Client: Which surface does this nanobody cover on its target, phosphoserine transaminase from Ecdysozoa?

Target: MEKQSADKSKFLYDTITGSNNFYSCPIDENVRSRINVPFRVGGPNGNEELEAKFLEEAEKLNMFQLKGHRSVGGIRASLYNAVTLDDVNLLVKFMNEFLKQYG

Starting binder: QVQLQESGGGLVQAGGSLRLSCAASGSTLDLDAMGWYRQAPGKQREFVAISFTTLTGYAGSVKGRFTISRDNAKNTVYLQMNSLEPEDTAVYYCNVFARFRDYWGQGTQVTVSA

Predicted complex (target, then binder):
């Protein structure tokens, strides 16, 4: 149960870390959540146009675990128990393709 | 637009090994995500392993026994399956993700006898 959440979150955080700062997590590693994964798109301070494009393209793939934040920008991935490892794999596939096209 | 051809399946005794291969072809092949899924009779397709440019991932049930690798010059992904168990019996499908779409091979049967 907790192990599934840890595996899902680790895969997503490793993807963010391996993106050469195209994606960035504003939360220190020591306090990172396994369930709610916030990140910026387009550098450490985020790029609002890229974040909007990210959400737009993700919606076409029915990725319901992603939310934008209207007032502060950025993306939040929710990894609740209903979110499977395969849902996370699709998100990671998408993130790497998005980096290739817009990075 | 992407075509996938799996090979390497077959019948093997428990404790044995198999190596699966999947060659990708198509007009523009700059593939990042290449991976393996499997489907046993009466079950849903499940994730096995995935290789990205910078990282790899494994399902918990195969971690330590299966190794994914790739040859980018040949656009080919491999799955080395060691210490096979009867529960590994399934049709194994190659998967790539390109242009925001999943592409699937036809599958190769792996049967592990007790």
């Amino acid at each position: 149960m907790e192990k599934q959440s840890a595996d899902k979150s680790k895969f997503l955080y490793d993807t963010i870390t391996g993106s050469n700062n195209f994606y960035s997590c504003p939360i220190d590693e020591n306090v990172r959540s396994r369930i709610n994964v916030p990140f910026r798109v387009g550098g450490p301070n985020g790029n609002e146009e890229l974040e909007a494009k990210f959400l737009e393209e993700a919606e076409k793939l029915n990725m319901f675990q992603l939310k934008g934040h209207r007032s502060v920008g950025g993306i939040r991935a929710s990894l609740y128990n209903a979110v499977t490892l395969d849902d996370v794999n699709l998100l990671v596939k998408f993130m790497n393709e998005f980096l290739k096209q817009y990075g | 637009q992407v075509q996938l051809q799996e090979s390497g399946g077959g019948l093997v005794q428990a404790g044995g090994s198999l190596r699966l291969s999947c060659a990708a072809s198509g007009s523009t092949l700059d593939l990042d995500a290449m991976g393996w899924y499997r489907q046993a009779p009466g079950k849903q397709r499940e994730f096995v392993a995935i290789s990205f440019t910078t990282l790899t991932g494994y399902a918990g049930s195969v971690k330590g026994r299966f190794t994914i690798s790739r040859d980018n010059a040949k656009n080919t992904v491999y799955l080395q399956m060691n210490s096979l168990e009867p529960e590994d019996t399934a049709v194994y499908y190659c998967n790539v993700f390109a242009r925001f779409r999943d592409y699937w091979g036809q599958g190769t049967q792996v049967t592990v006898s007790a």

Consultant: A helical patch comprising target F11 and much of L85 through Q101, with each chain numbered sequentially. The complexes are models, and every binding outcome is computed from them rather than measured.

Client: Do L55→G and G57→N improve or spoil binding?

Consultant: They improve predicted binding and become the baseline. In CDR2, position 55 gives up target F11, D14 and T15, while N57 settles against target F11 and L85. Glycine only grazed F11, so the added side chain may outweigh the loss.

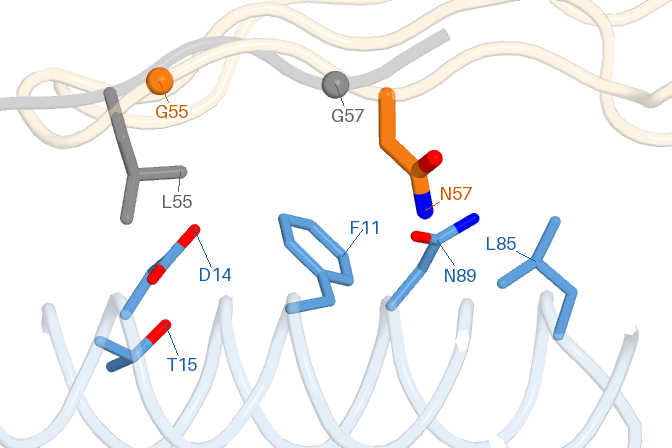
G57→N and L55→G, old side chains gray and new orange, with target F11, D14, T15, L85 and N89 in blue. The close-ups each come from a single predicted structure, whose polar contacts are dashed; the text follows the consensus of the predictions, so the two can differ.

Client: Would A98→R with F100→W hurt the grip?

Consultant: Yes, the modelled grip weakens. In CDR3, position 98 still only brushes target E97. Tryptophan keeps target F94, E97 and F98 but trades Q101 for L61, perhaps fitting less comfortably.

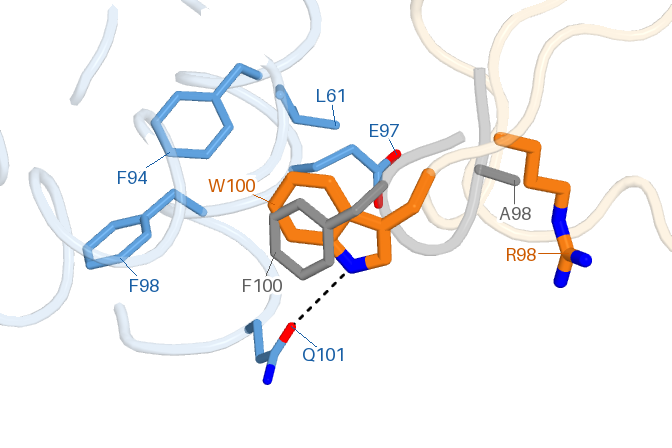
F100→W and A98→R near target L61, F94, E97, F98 and Q101.

Client: Tell me plainly whether N57→G with F97→Y helps or harms.

Consultant: It harms predicted binding greatly. Glycine loses target L85 and nearly loses F11, while tyrosine keeps target L90, K93 and E97. Binder Y37 also loses its hydrogen bond to target K93, and binder F52 leaves target F11.

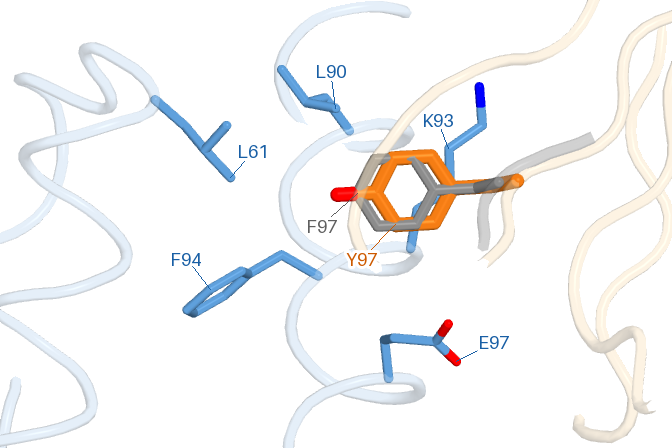
F97→Y near target L90, K93 and E97.

Client: Would ordering T54→G with N57→D give me a better binder?

Consultant: No, a worse one is predicted. Position 54 loses a faint touch on target N96, and aspartate keeps target F11 without L85. A charge may suit that hydrophobic patch poorly.

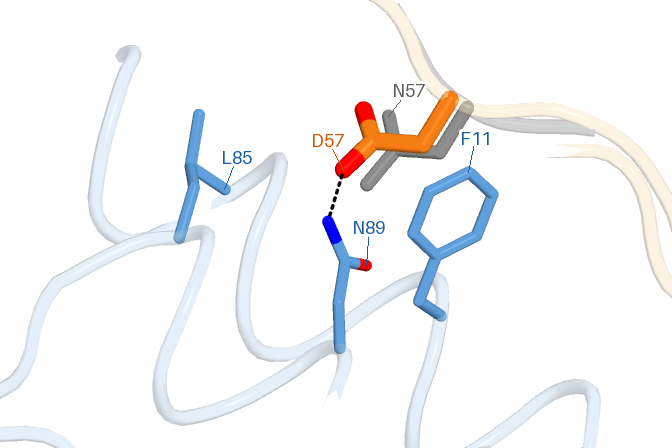
N57→D near target F11, L85 and N89.

Client: Do N57→S and F97→L weaken the interaction?

Consultant: Yes, severely in the model, which cannot place this candidate reliably. Smaller side chains may underfill the space against target F11 and L85, or L90, K93 and E97.

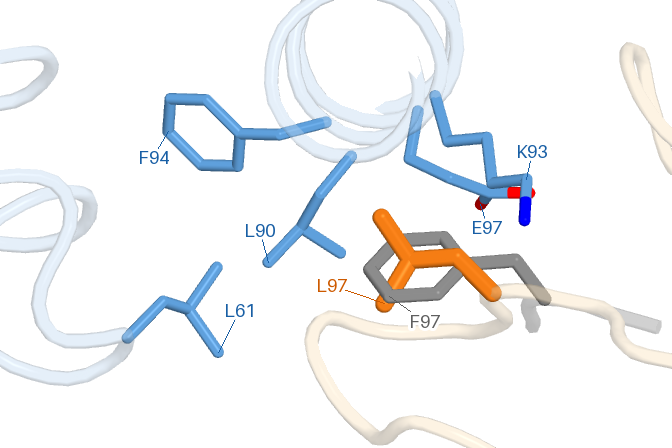
F97→L beside target L90, K93 and E97.

Client: Does D30→I with Y58→F gain affinity?

Consultant: No, predicted affinity is about unchanged, so the baseline stays. Position 30 in CDR1 bonds to target K100 through its backbone, which isoleucine preserves. Either ring at 58 merely skims target L85.

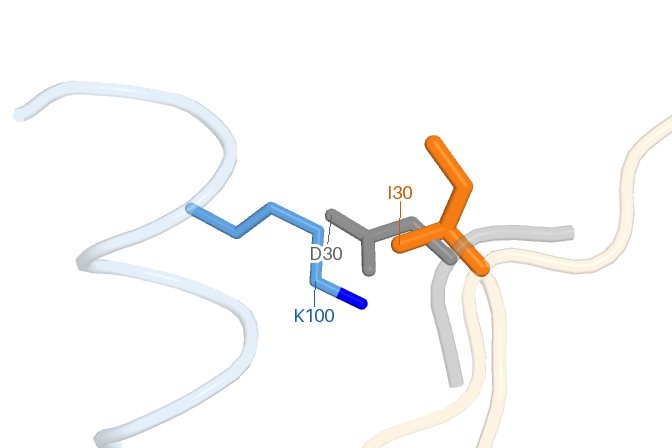
D30→I beside target K100.

Client: Could you tell me whether N95→V with R99→P improves or spoils binding?

Consultant: It spoils predicted binding badly, leaving the pose uncertain. Valine's side chain cannot replace N95's hydrogen bond to target K93, and proline may disrupt R99's backbone bond to target E97.

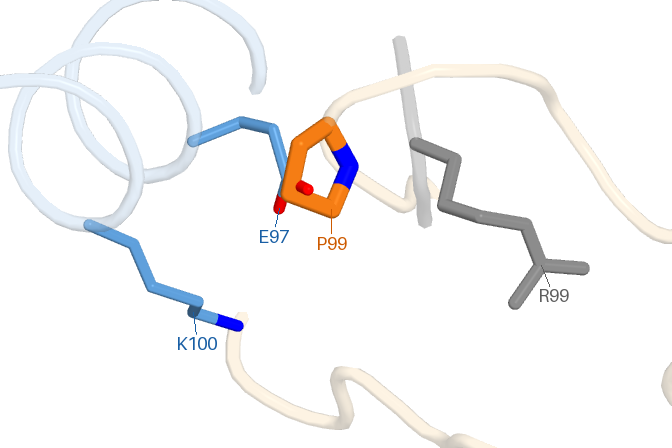
R99→P overlaid on the baseline pose, with target E97 and K100.

Client: Would F52→E with A98→R hurt the grip?

Consultant: Yes, a much weaker grip is expected, with no dependable pose. Binder F52 rests on target F11, V92 and K93, a largely nonpolar seat that probably disfavors glutamate, though the arginine may contribute.

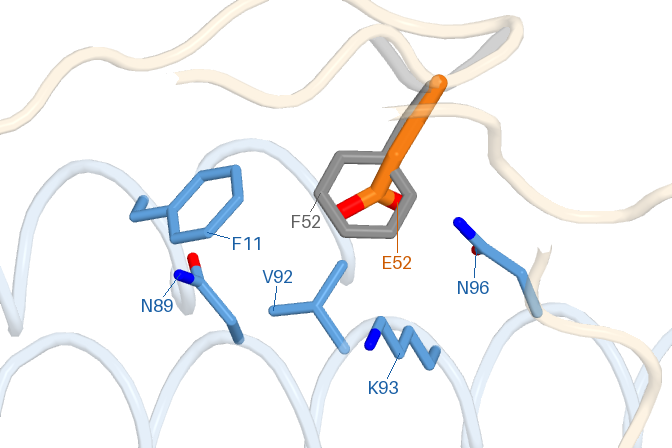
F52→E overlaid on the baseline pose, with target F11, V92 and K93.

Client: Plainly, does N57→M with F100→V help or harm?

Consultant: It does great harm in the prediction, and the new contacts are unclear. Valine probably cannot span target F94, E97, F98 and Q101 as phenylalanine does, but methionine's share is unknown.

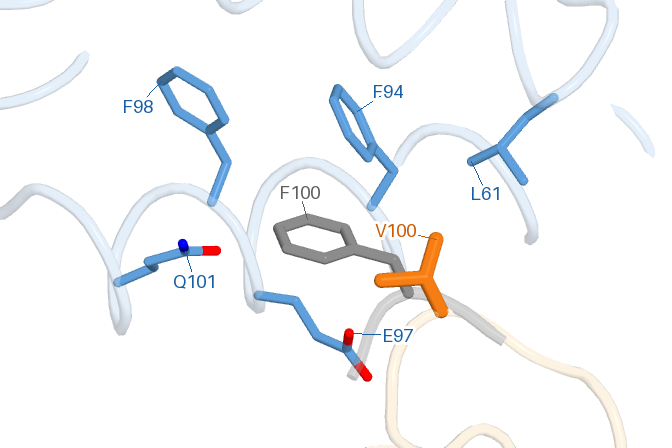
F100→V near target F94, E97, F98 and Q101.

Client: Would N95→V with F97→Y be a better binder to order?

Consultant: No, this candidate is predicted to be far worse and finds no convincing placement. Both original residues touch target K93, so disturbing that lysine's surroundings is a plausible cause.

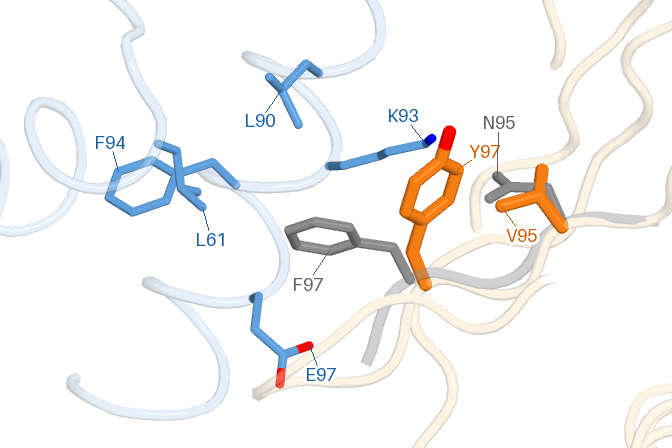
F97→Y and N95→V overlaid on the baseline pose, with target L90, K93 and E97.

Client: Do F52→T and F100→L weaken the interaction?

Consultant: Yes, the computed interaction weakens. Threonine only grazes target F11, V92 and N96, while leucine gains target L61 but loses F98 and Q101. New contacts, including a salt bridge from binder K63 to target D7, apparently cannot replace the two rings.

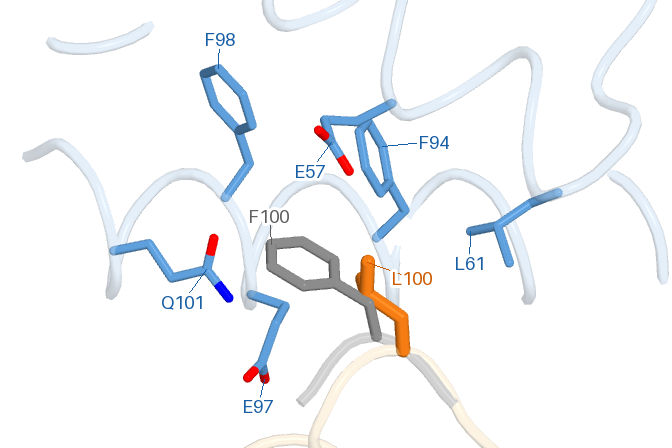
F100→L near target L61, F94, F98 and Q101.

Client: Is D30→F with D102→W a gain in affinity?

Consultant: No, predicted affinity falls sharply, and the pose is unresolved. Tryptophan cannot form D102's salt bridge with target K93. Since position 30 tolerates isoleucine, that bridge is the likelier explanation.

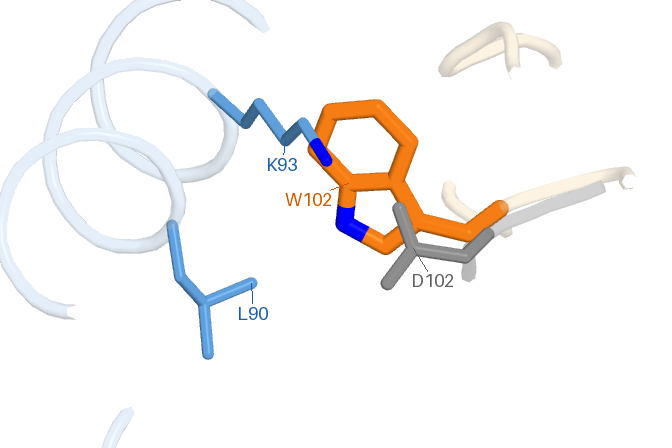
D102→W overlaid on the baseline pose, with target L90 and K93.

Client: Does I50→Y with F97→Y tend to improve or spoil binding?

Consultant: It spoils it in the model. Position 50 still meets target K93, but 97 loses target L90 and E97, keeping only K93. The larger side chains may crowd each other there.

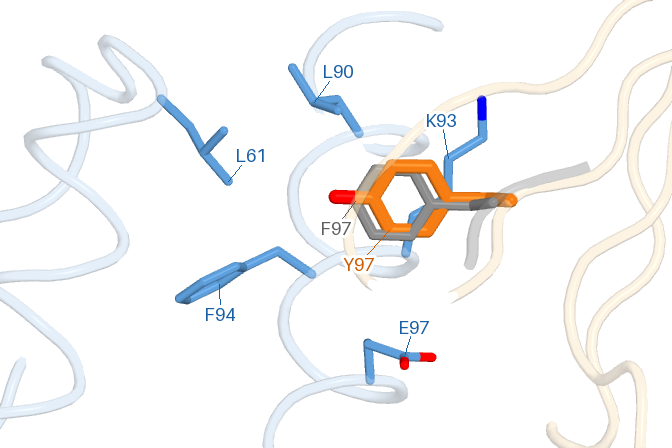
F97→Y beside target L90, K93 and E97.

Client: Would D30→N with N57→T hurt the grip?

Consultant: No, the predicted grip improves, and both edits join the baseline. N30 keeps the backbone bond to target K100. Threonine retains target F11, leaves L85 and hydrogen-bonds to N89. Binder I50 shifts from target K93 to N89, binder F52 also reaches N89, and binder F97 gains target F94. That suggests threonine matters more, though neither edit is tested alone.

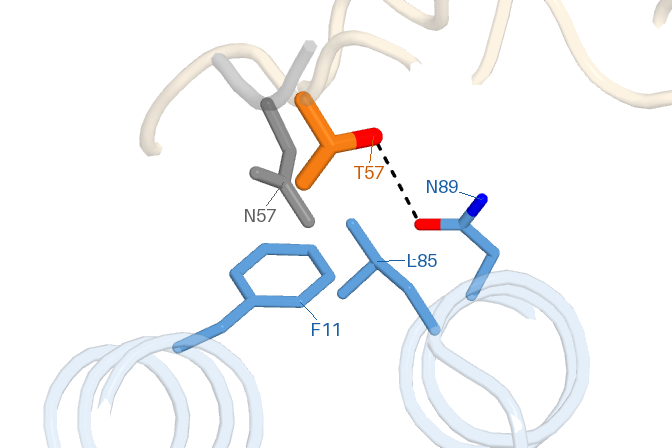
N57→T near target F11, L85 and N89.

Client: Tell me whether A33→S with T57→G helps or harms.

Consultant: It harms modelled binding severely. In CDR1, serine scarcely reaches target K93, where alanine sits snugly. Glycine forfeits the hydrogen bond to target N89 and most contact with F11.

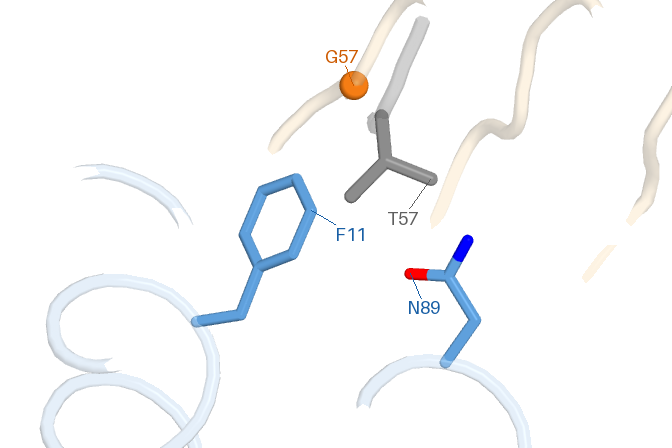
T57→G beside target F11 and N89.

Client: Would ordering A33→D with F100→V get me a better binder?

Consultant: No, expect a far worse one, without a trustworthy pose. Aspartate may not fit alanine's place against target K93 despite the opposite charges, and valine removes the ring that meets target F94 and F98.

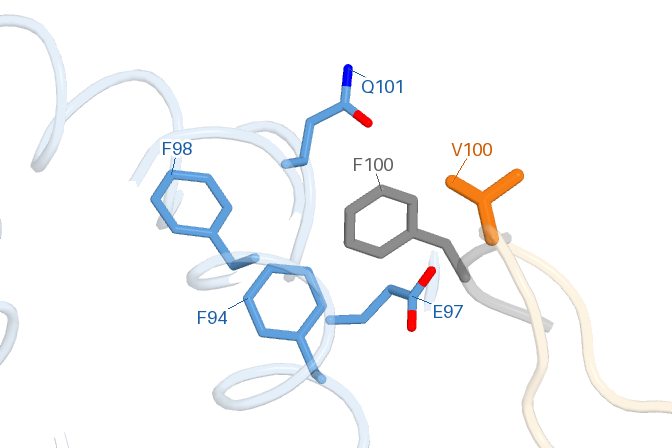
F100→V overlaid on the baseline pose, with target F94, E97, F98 and Q101.

Client: Do N30→Q and A33→Y weaken the interaction?

Consultant: Yes, the predicted loss is large and the placement doubtful. Glutamine could still offer a backbone bond to target K100, so tyrosine's bulk against target K93 seems the likelier problem.

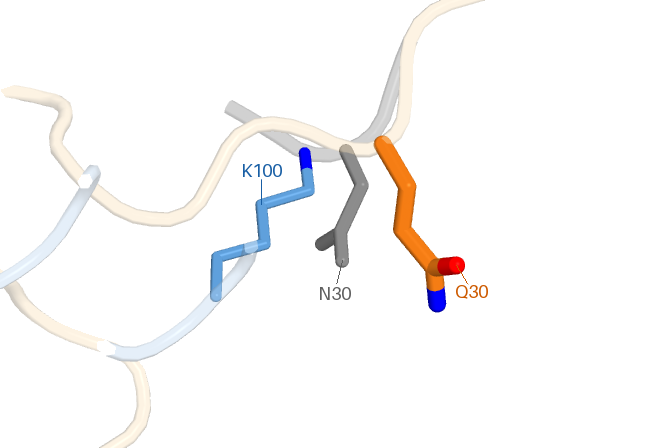
N30→Q beside target K100.

Client: Does L31→F with F100→W gain affinity?

Consultant: No, computed affinity drops steeply. Binder L31 only brushes target K100, while binder F100 already lies against target F94 and F98. Both grow, but without a reliable pose, contacts cannot explain the drop.

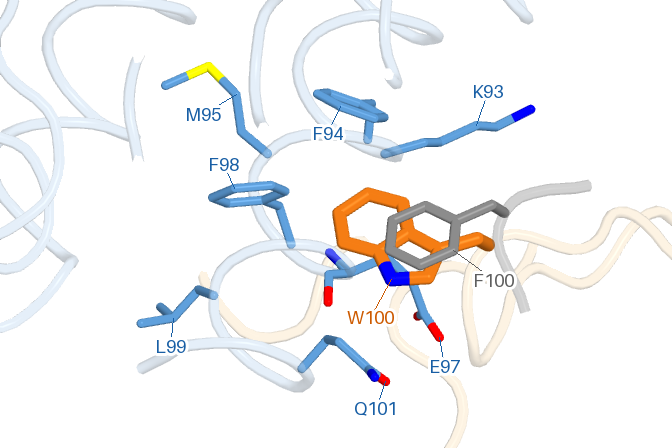
F100→W overlaid on the baseline pose, with target F94, E97, F98 and Q101.

Client: Which candidate is best overall?

Consultant: The one carrying D30→N, L55→G and G57→T relative to the start. Its predicted binding is far better than the starting binder's, with moderate confidence in the interface.

Final binder: QVQLQESGGGLVQAGGSLRLSCAASGSTLNLDAMGWYRQAPGKQREFVAISFTTGTTYAGSVKGRFTISRDNAKNTVYLQMNSLEPEDTAVYYCNVFARFRDYWGQGTQVTVSA

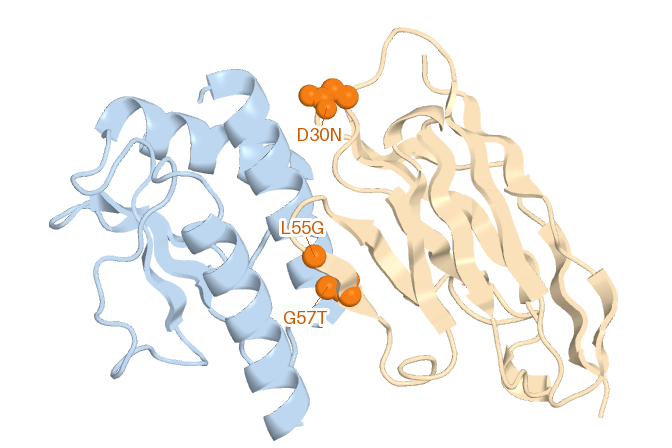
The final complex, target pale blue and binder pale orange, with side chains that differ from the start as orange spheres.

Client: What does this target want from a binder?

Consultant: The predictions favor surrounding target K93 with a small binder A33, hydrogen bonds from binder Y37 and N95, and the negative charge of binder D102. They favor phenylalanine at binder 52, 97 and 100, covering target F11, V92, L90, F94 and F98. At binder 57, alongside G55, they favor threonine, which both touches target F11 and bonds to N89.

The best model also keeps binder F47 against target L85, D86 and N89, binder D32 bonded to target N96, and backbone bonds from binder 30 and 99 to target K100 and E97. Binder 30 and 58 appear tolerant.

The predictions discourage replacing those three phenylalanines, enlarging binder 33, returning 57 to glycine, or removing the polar partners of target K93. Because every candidate pairs two edits, these single-position preferences remain inferences.